Designing a minibinder against a BppU N-terminal domain-containing protein

The target is a BppU N-terminal domain-containing protein, possibly just one domain of it.

Target sequence: MSSFKVPLKIDQGGTFQKVVTWKAGTPATPVDLTGCSALAHIRAKISSPTTLLELSTSDGTITLGDDAGTVTIAIDAETTAAITWTQAVYDLEIYFPDGTVRRLLSGTVTVSPEVTRD

Starting binder sequence: SYEEELLAEMSGFPEEVRQFAREVLREAARRFPDVEDVDEDEFSRFLYRRFRRVLRSRADIEAAMDIVAAFYFRAGGRSSFVWLNNNYDQ

A model of the two together, with the target as the first chain:
């Protein structure tokens, strides 16, 4: 199952938040993410050995909404202000309690440089 | 047929809305021809702007959007989809 393409557009120095709701079935219902965890790596290229940023449920940058099926990516302003790159790629994986791993999201990450600075 | 399944899922809506949904699905396939390369913000705004023309309540609009989205992604081999919430009505 391939991921859903969701580009991320980060304004440097601003708080970033992106919320998606995962739905499945007919009729479409939110996917229950209770007990799941998530991990996302941002890299310059797919093959890059260095992670530019790591986002996870364990550090709070990703929050899962249980039976609401929501995935929230949140990056604080201090972190976005420190970004030195303007383009990258990412994917986000969901880890289910039964050991299933689903690559849910992927896409480009673009960073808009701030004009107003300290 | 595939479109007949869509119309069946739309059975809770008036006939005019059901036929409109069929046309919206066809338009979605033309505007977003690669299900693997869909910008989800653009896609959700597209659906919302279409259904707000024929439906009044947010709940009805979102129900129609869910149905059409499920069929659009299923045509590309996907059994699920994601929504990028909250700003498509702006």
């Amino acid at each position: 199952m391939s991921s859903f393409k969701v580009p991320l557009k980060i304004d440097q120095g601003g708080t970033f938040q992106k919320v998606v709701t995962w739905k499945a079935g007919t009729p479409a219902t939110p996917v229950d993410l209770t007990g799941c965890s998530a991990l996302a790596h941002i890299r310059a290229k797919i093959s890059s050995p260095t992670t530019l940023l790591e986002l996870s449920t364990s550090d709070g940058t990703i929050t899962l909404g249980d039976d609401a099926g929501t995935v929230t990516i949140a990056i604080d302003a201090e972190t976005t202000a420190a970004i030195t790159w303007t383009q990258a790629v990412y994917d986000l994986e969901i880890y289910f309690p039964d050991g299933t791993v689903r690559r849910l999201l992927s896409g480009t990450v673009t960073v808009s440089p701030e004009v107003t600075r300290d | 047929s595939y479109e007949e399944e869509l119309l069946a899922e739309m059975s809770g809506f008036p006939e005019e809305v059901r036929q409109f949904a069929r046309e919206v699905l066809r338009e979605a396939a033309r505007r977003f021809p690669d299900v693997e390369d869909v910008d989800e913000d653009e896609f959700s705004r597209f659906l919302y702007r279409r259904f707000r023309r024929v439906l009044r309540s947010r709940a009805d609009i979102e129900a129609a959007m869910d149905i059409v989205a499920a069929f659009y992604f299923r045509a590309g081999g996907r059994s699920s989809f994601v929504w990028l919430n909250n700003n498509y009505d702006q």

Every structure here is modelled and every effect comes from comparing predicted interfaces, so nothing is measured.

Problem. The binder's Ala21 makes no steady target contact, while its loop residue Arg78 packs on target Phe4, hydrogen-bonds to the Ser2 and Ser3 backbone and sits near Arg102. Do A21G and R78I together reduce predicted binding?

Solution. No, they increase it, and this variant becomes the working design. Ile78 keeps only the Phe4 contact, Gly21 makes none, and binder Asp41 loses its salt bridge to target Lys18. Removing a positive charge near Arg102 may help, though neither swap is isolated.

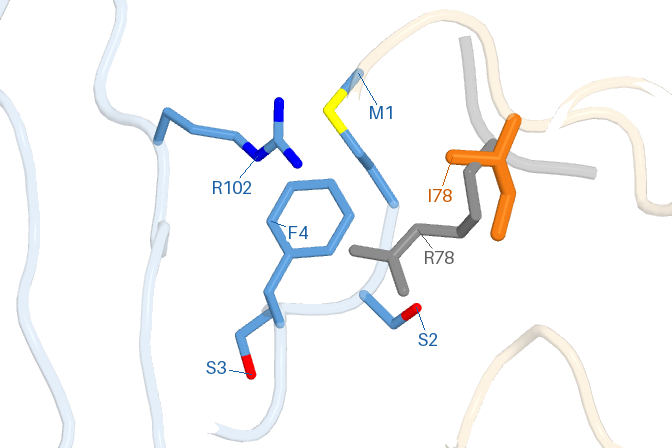
R78I near target Ser2, Ser3, Phe4 and Arg102, with the old side chain gray, the new one orange and target residues blue. Here and below, any dashes link polar atoms that lie close in one sampled model; the description keeps to bonds found in a majority of the models.

Problem. Phe81, in the binder's strand, pairs backbones with target Lys23 and packs against Lys23 and Ala28. Is F81Y predicted to be affinity-enhancing, affinity-reducing or neutral?

Solution. Affinity-reducing, so it is dropped. Tyr81 keeps the same contacts. Nearby, binder Val82 leaves target Val20 and Trp83 shifts from Lys23 to Thr21, while Asp41 regains Lys18. These mixed changes do not clearly explain the decline.

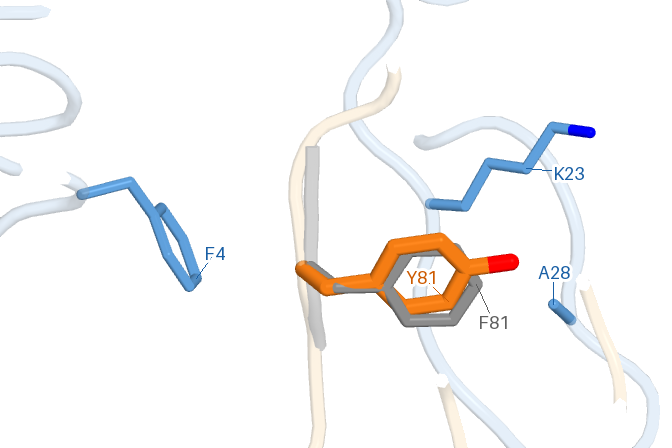
F81Y beside target Phe4, Lys23 and Ala28.

Problem. Glu40, in the binder's third helix, packs on target Phe4, Lys5 and Val6 and bonds to the Lys5 backbone. Binder Phe81 lies against Lys23, while Leu6 and Arg58 have no steady partners. Do L6F, E40M, R58P and F81Y strengthen the modelled hold?

Solution. Yes, and all four are carried forward. Met40 retains Phe4, Val6 and the backbone bond, and Tyr81 now reaches Phe4. Binder Glu62 gains a salt bridge to Lys23, and Asp66 packs on Ala28. Methionine plausibly suits this greasy patch better than a charge does. Since F81Y alone was unfavorable, its company evidently matters.

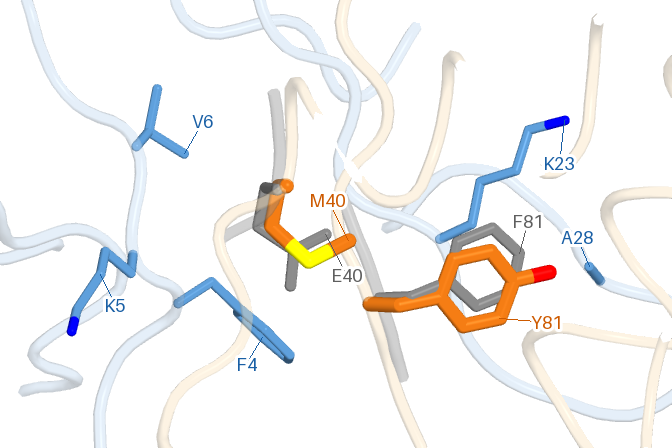
F81Y and E40M among target Phe4, Lys5, Val6, Lys23 and Ala28.

Problem. Ala75, in the binder's fourth helix, has no lasting contact with the target. Does A75K reduce predicted binding?

Solution. No, binding holds. Lysine finds no partner either, and the working design stays unchanged.

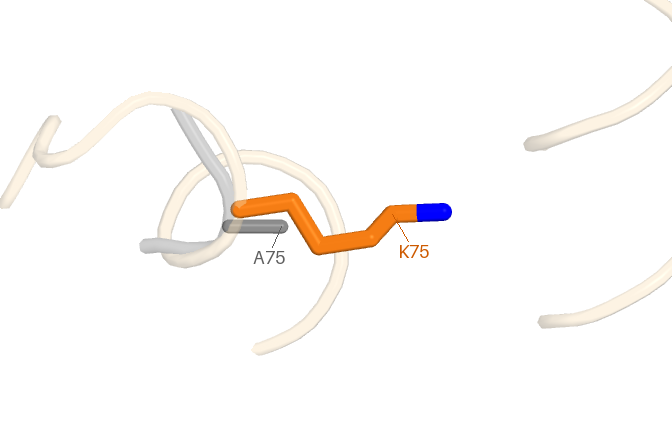
A75K, with no target residue close enough to draw.

Problem. Gln19 sits in the binder's second helix, off the interface. How would you classify the predicted effect of Q19E on affinity?

Solution. Neutral, and it is not kept. The new charge is probably too far from the target to matter.

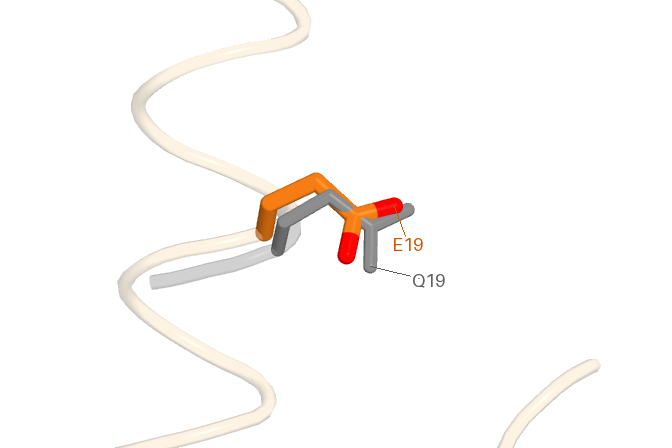
Q19E, with no target residue in range.

Problem. The binder's Phe73 packs on target Phe4, and its Asn86 grazes Lys18. Do F73L and N86S strengthen the modelled hold?

Solution. No, it gets weaker. Neither replacement keeps a steady contact, and binder Ser80 and Leu84 stop packing on Trp22 and Val6, respectively. Leucine may be too small to replace the ring against Phe4.

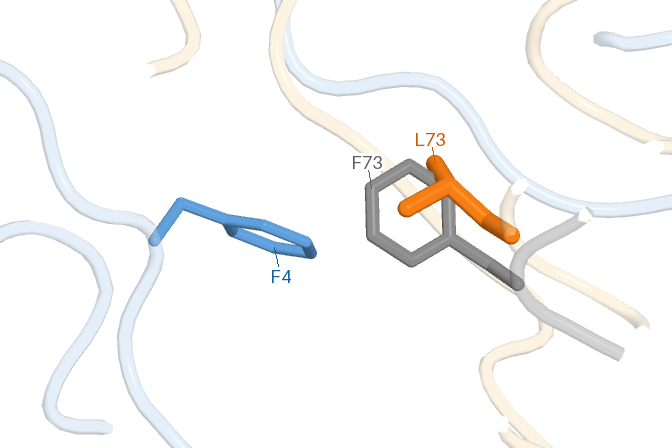
F73L beside target Phe4.

Problem. Glu62, in the binder's fourth helix, forms a salt bridge with target Lys23. Does E62K reduce predicted binding?

Solution. Yes, it does. Lys62 puts a positive charge near Lys23, likely turning attraction into repulsion.

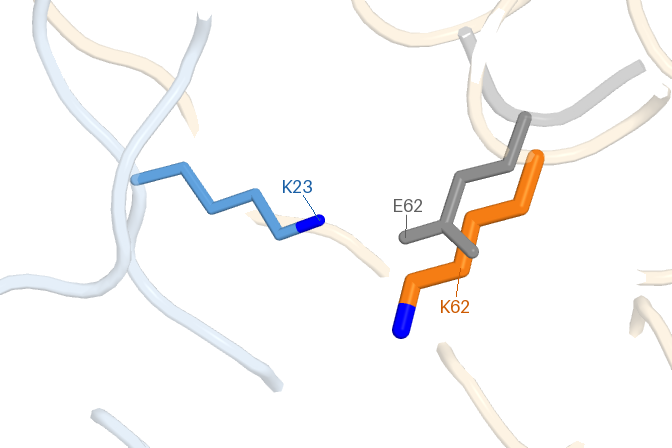
E62K beside target Lys23.

Problem. Binder Asp37 and Asp66 form salt bridges with target Lys5 and Lys23, respectively. Binder Phe73 touches Phe4, and Val82 nestles among Phe4, Trp22, Leu104 and Leu105. How would you classify the predicted affinity change from D37H, D66Y, F73L and V82T?

Solution. Strongly affinity-reducing. The model cannot place this binder reliably, so its contacts are unknown. Removing acidic partners while putting a hydroxyl into a hydrophobic pocket is a plausible cause.

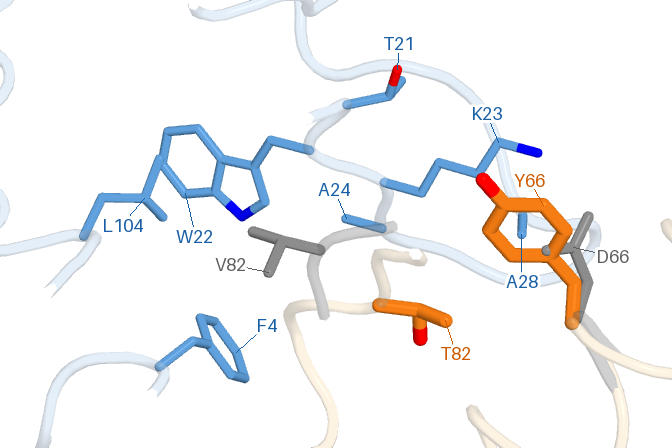
V82T and D66Y laid onto the earlier design's pose, near target Phe4, Trp22, Lys23 and Leu104.

Problem. Asp37, in a binder loop, pairs its charge with target Lys5. Does D37N strengthen the modelled hold?

Solution. No, it stays roughly where it was, and Asp37 remains. Asparagine only brushes Lys5, and binder Ser80 stops packing on Trp22. This salt bridge seems to contribute little.

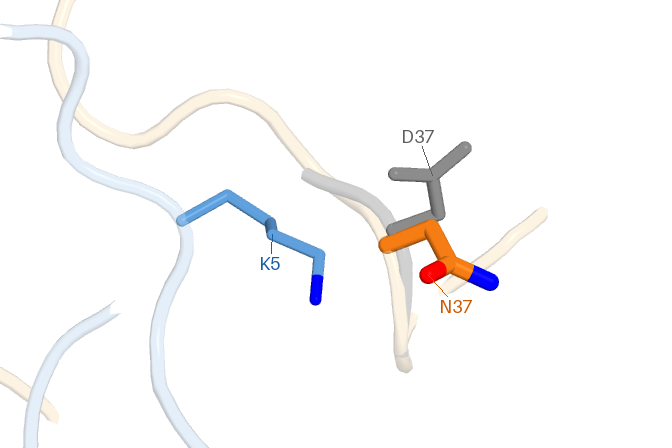
D37N beside target Lys5.

Problem. Binder Ser80 hydrogen-bonds to target Trp22 and packs on Trp22 and Ala24. Its neighbor Tyr81 touches Phe4 and pairs backbones with Lys23. Do S80R and Y81R reduce predicted binding?

Solution. Yes, they reduce it. Arg80 bonds to the target's Gly25 backbone instead, while Arg81 keeps Phe4 but loses Lys23 and approaches Arg102. Binder Ile78 also leaves Phe4, and Val82 leaves Trp22. Disturbed strand pairing and charge repulsion probably both contribute.

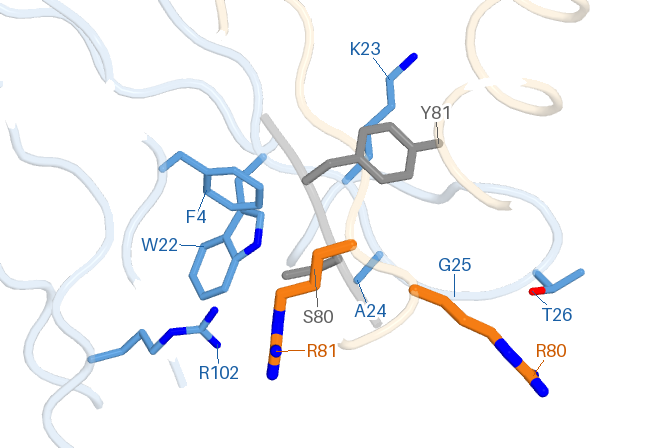
Y81R and S80R near target Phe4, Trp22, Lys23, Gly25 and Arg102.

Problem. The binder's loop residue Asp39 rests on target Pro7. Is D39E predicted to enhance affinity, reduce it or be neutral?

Solution. It is affinity-reducing. Glu39 still rests on Pro7, so the contacts offer no explanation.

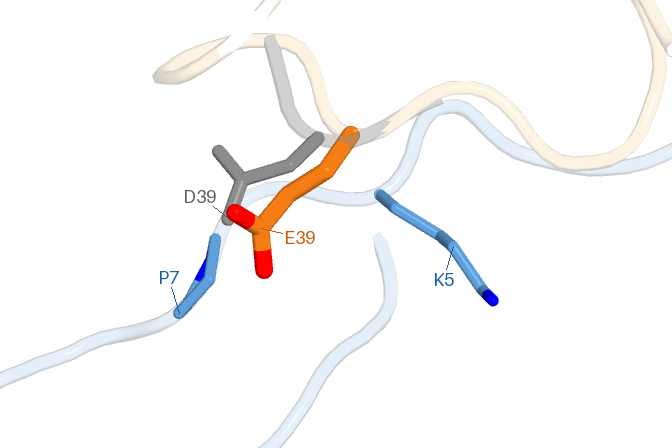
D39E beside target Lys5 and Pro7.

Problem. Binder Asp39 touches target Pro7, Met40 covers Phe4 and Val6, Asp66 engages Lys23 and Ala28, and Leu84 packs on Val6. Do D39T, M40L, D66T and L84A strengthen the modelled hold?

Solution. No, it gets much weaker. Thr39 keeps Pro7, but Leu40 loses Phe4, Ala84 loses Val6, and Thr66 offers Lys23 only a hydrogen bond. Thinner hydrophobic packing and the lost charge pair are likely reasons.

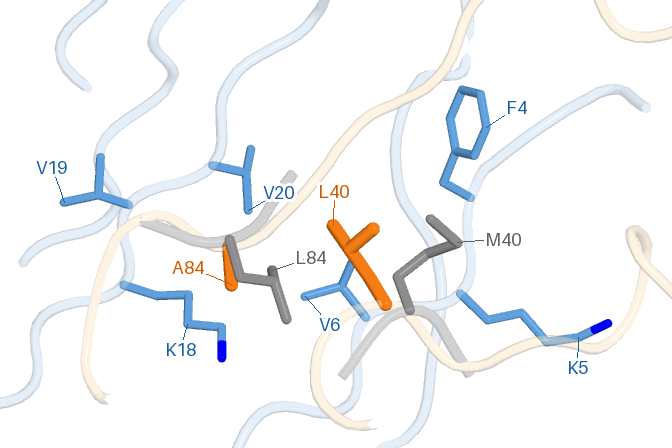
M40L and L84A near target Phe4, Val6, Lys18, Val19 and Val20.

Problem. Binder Asp37 forms a salt bridge with target Lys5, which Val38 skims. Binder Asp41 pairs with Lys18, and Ser80 bonds to Trp22. Do D37P, V38I, D41M and S80R reduce predicted binding?

Solution. Yes, sharply, and no trustworthy complex emerges. Since D37N was tolerated, losing that charge is unlikely to be the whole reason. Proline may distort the loop, and arginine may fit poorly beside Trp22.

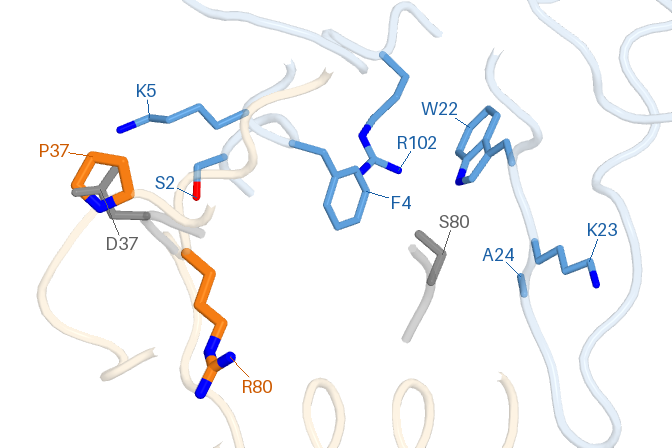
S80R and D37P laid onto the earlier design's pose, near target Lys5, Trp22, Ala24 and Arg102.

Problem. Binder Glu9 grazes target Thr26, Glu36 hydrogen-bonds to Ser2, Met40 packs on Phe4 and Val6, and Glu62 pairs with Lys23. How would you classify the predicted affinity change from E9Q, E36K, M40L and E62G?

Solution. Strongly affinity-reducing. Gln9 and Leu40 preserve the old contacts, but Lys36 loses the hydrogen bond and Gly62 the salt bridge. Packing on target Trp22, Lys23 and Ala28 also slips. Stripping acids may hurt against this lysine-rich surface, and glycine may loosen the helix.

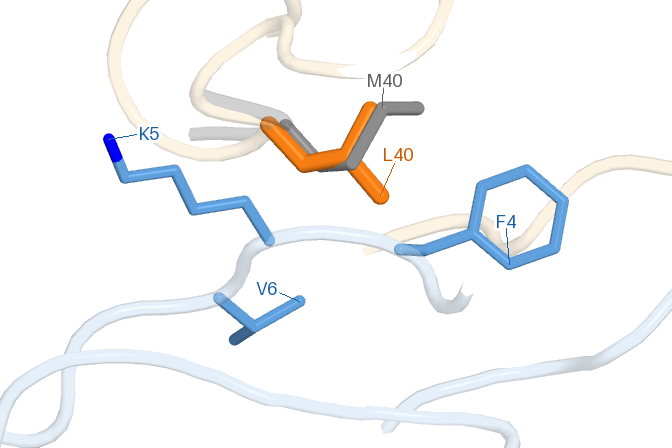
M40L beside target Phe4, Lys5 and Val6.

Problem. Binder Met40 lies against target Phe4 and Val6, while Asn85 pairs backbones with Val19 and hydrogen-bonds to Thr21. Do M40F and N85D strengthen the modelled hold?

Solution. No, it becomes far weaker. Asp85 keeps Val19 but loses Thr21, perhaps because its side chain cannot donate a hydrogen bond. Phe40 keeps Phe4 but loses Val6, and binder Phe73, Ile78 and Tyr81 all leave Phe4, suggesting that the new ring crowds this cluster.

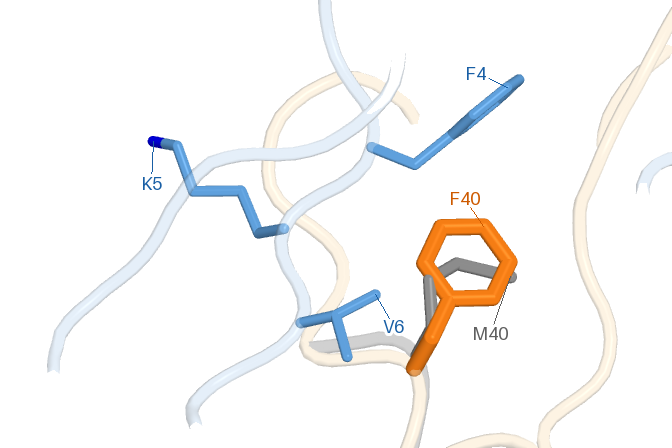
M40F beside target Phe4, Lys5 and Val6.

Problem. Binder Glu36 bonds to target Ser2, Asp66 to Lys23 and Ser80 to Trp22, while Leu84 packs on Val6. Do E36L, D66N, S80N and L84E reduce predicted binding?

Solution. Yes, greatly. Asn80 bonds to both Trp22 and Arg102, and Glu84 forms a salt bridge with Lys18. However, the Ser2 bond and Val6 packing disappear, as do the salt bridges from binder positions 62 and 66 to Lys23. The new polar contacts apparently cannot compensate.

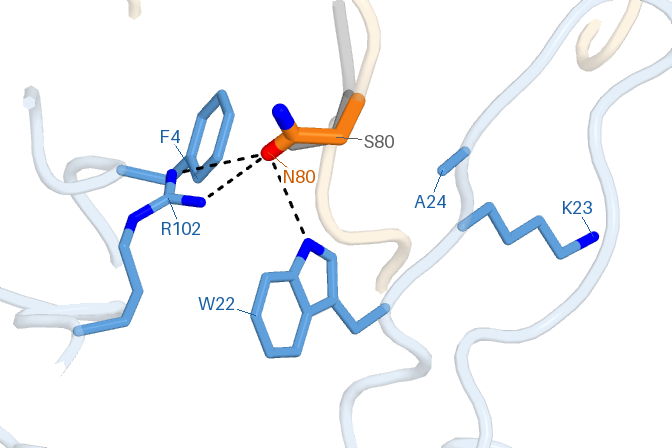
S80N near target Phe4, Trp22, Ala24 and Arg102.

Problem. Ser44, in the binder's third helix, makes no steady target contact. Is S44Y predicted to be affinity-enhancing, affinity-reducing or neutral?

Solution. Affinity-enhancing, and it joins the working design. Tyr44 has no steady target partner either. Yet binder Trp83 moves from Lys23 to Thr21, and Asn85 gains Val20 packing and a bond to the Thr21 backbone, while Glu62 releases Lys23 and Asp66 leaves Ala28. The tyrosine may act indirectly, by reseating the binder's strand.

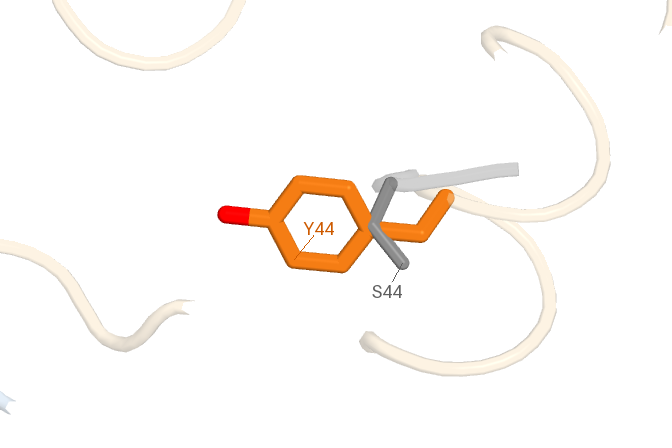
S44Y, with no target residue close enough to draw.

Problem. The binder's helical residues Val17, Gln19, Glu23 and Ala75 all lack steady target contacts. Do V17I, Q19E, E23R and A75K strengthen the modelled hold?

Solution. No, it stays about the same, and none is kept. The replacements also lie off the interface, which probably explains it.

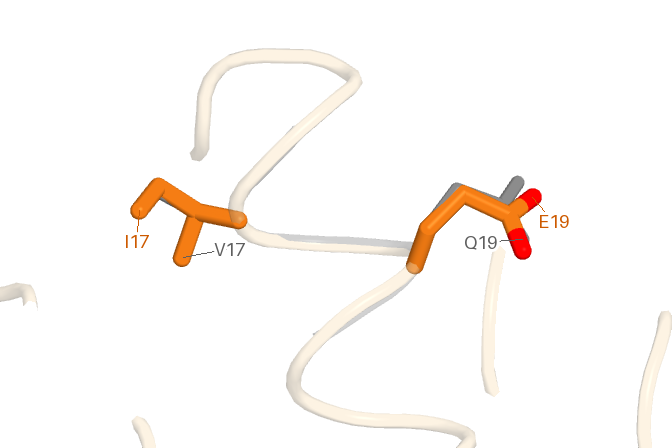
V17I and Q19E, with no target residue in range.

The best design carries L6F, A21G, E40M, S44Y, R58P, R78I and F81Y. It has a confidently modelled interface and is predicted to bind far better than the start.

Final sequence: SYEEEFLAEMSGFPEEVRQFGREVLREAARRFPDVEDVDMDEFYRFLYRRFRRVLRSPADIEAAMDIVAAFYFRAGGISSYVWLNNNYDQ

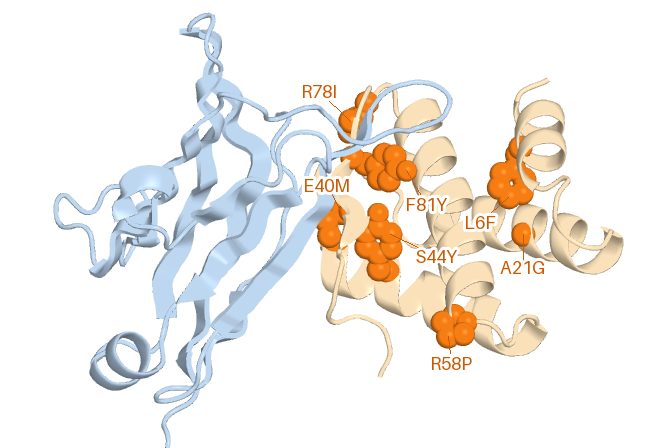
The final complex, with the target pale blue, the binder pale orange and changed side chains as orange spheres.

What does this target want? The predictions favor a binder strand that pairs backbones with target Val19, Thr21 and Lys23 through Asn85, Trp83 and Tyr81. Along it, they favor small, polar Ser80 beside target Trp22, hydrophobic Val82 in the pocket of Phe4, Val20, Trp22, Leu104 and Leu105, and Leu84 against Val6. Around target Phe4, they favor flexible Met40, nonpolar Ile78 and aromatic rings at binder positions 73 and 81. Most of these preferences rest on combined swaps and remain tentative.

The predictions also favor acidic partners for the target's lysines, especially binder Asp66 at Lys23, although Asp37 can give up its charge. Aspartate is preferred to glutamate at binder position 39, and tyrosine to serine at 44. They disfavor positive charges near target Lys23 or Arg102, and variants that shrink or add polarity to the hydrophobic contacts, even when new polar bonds appear.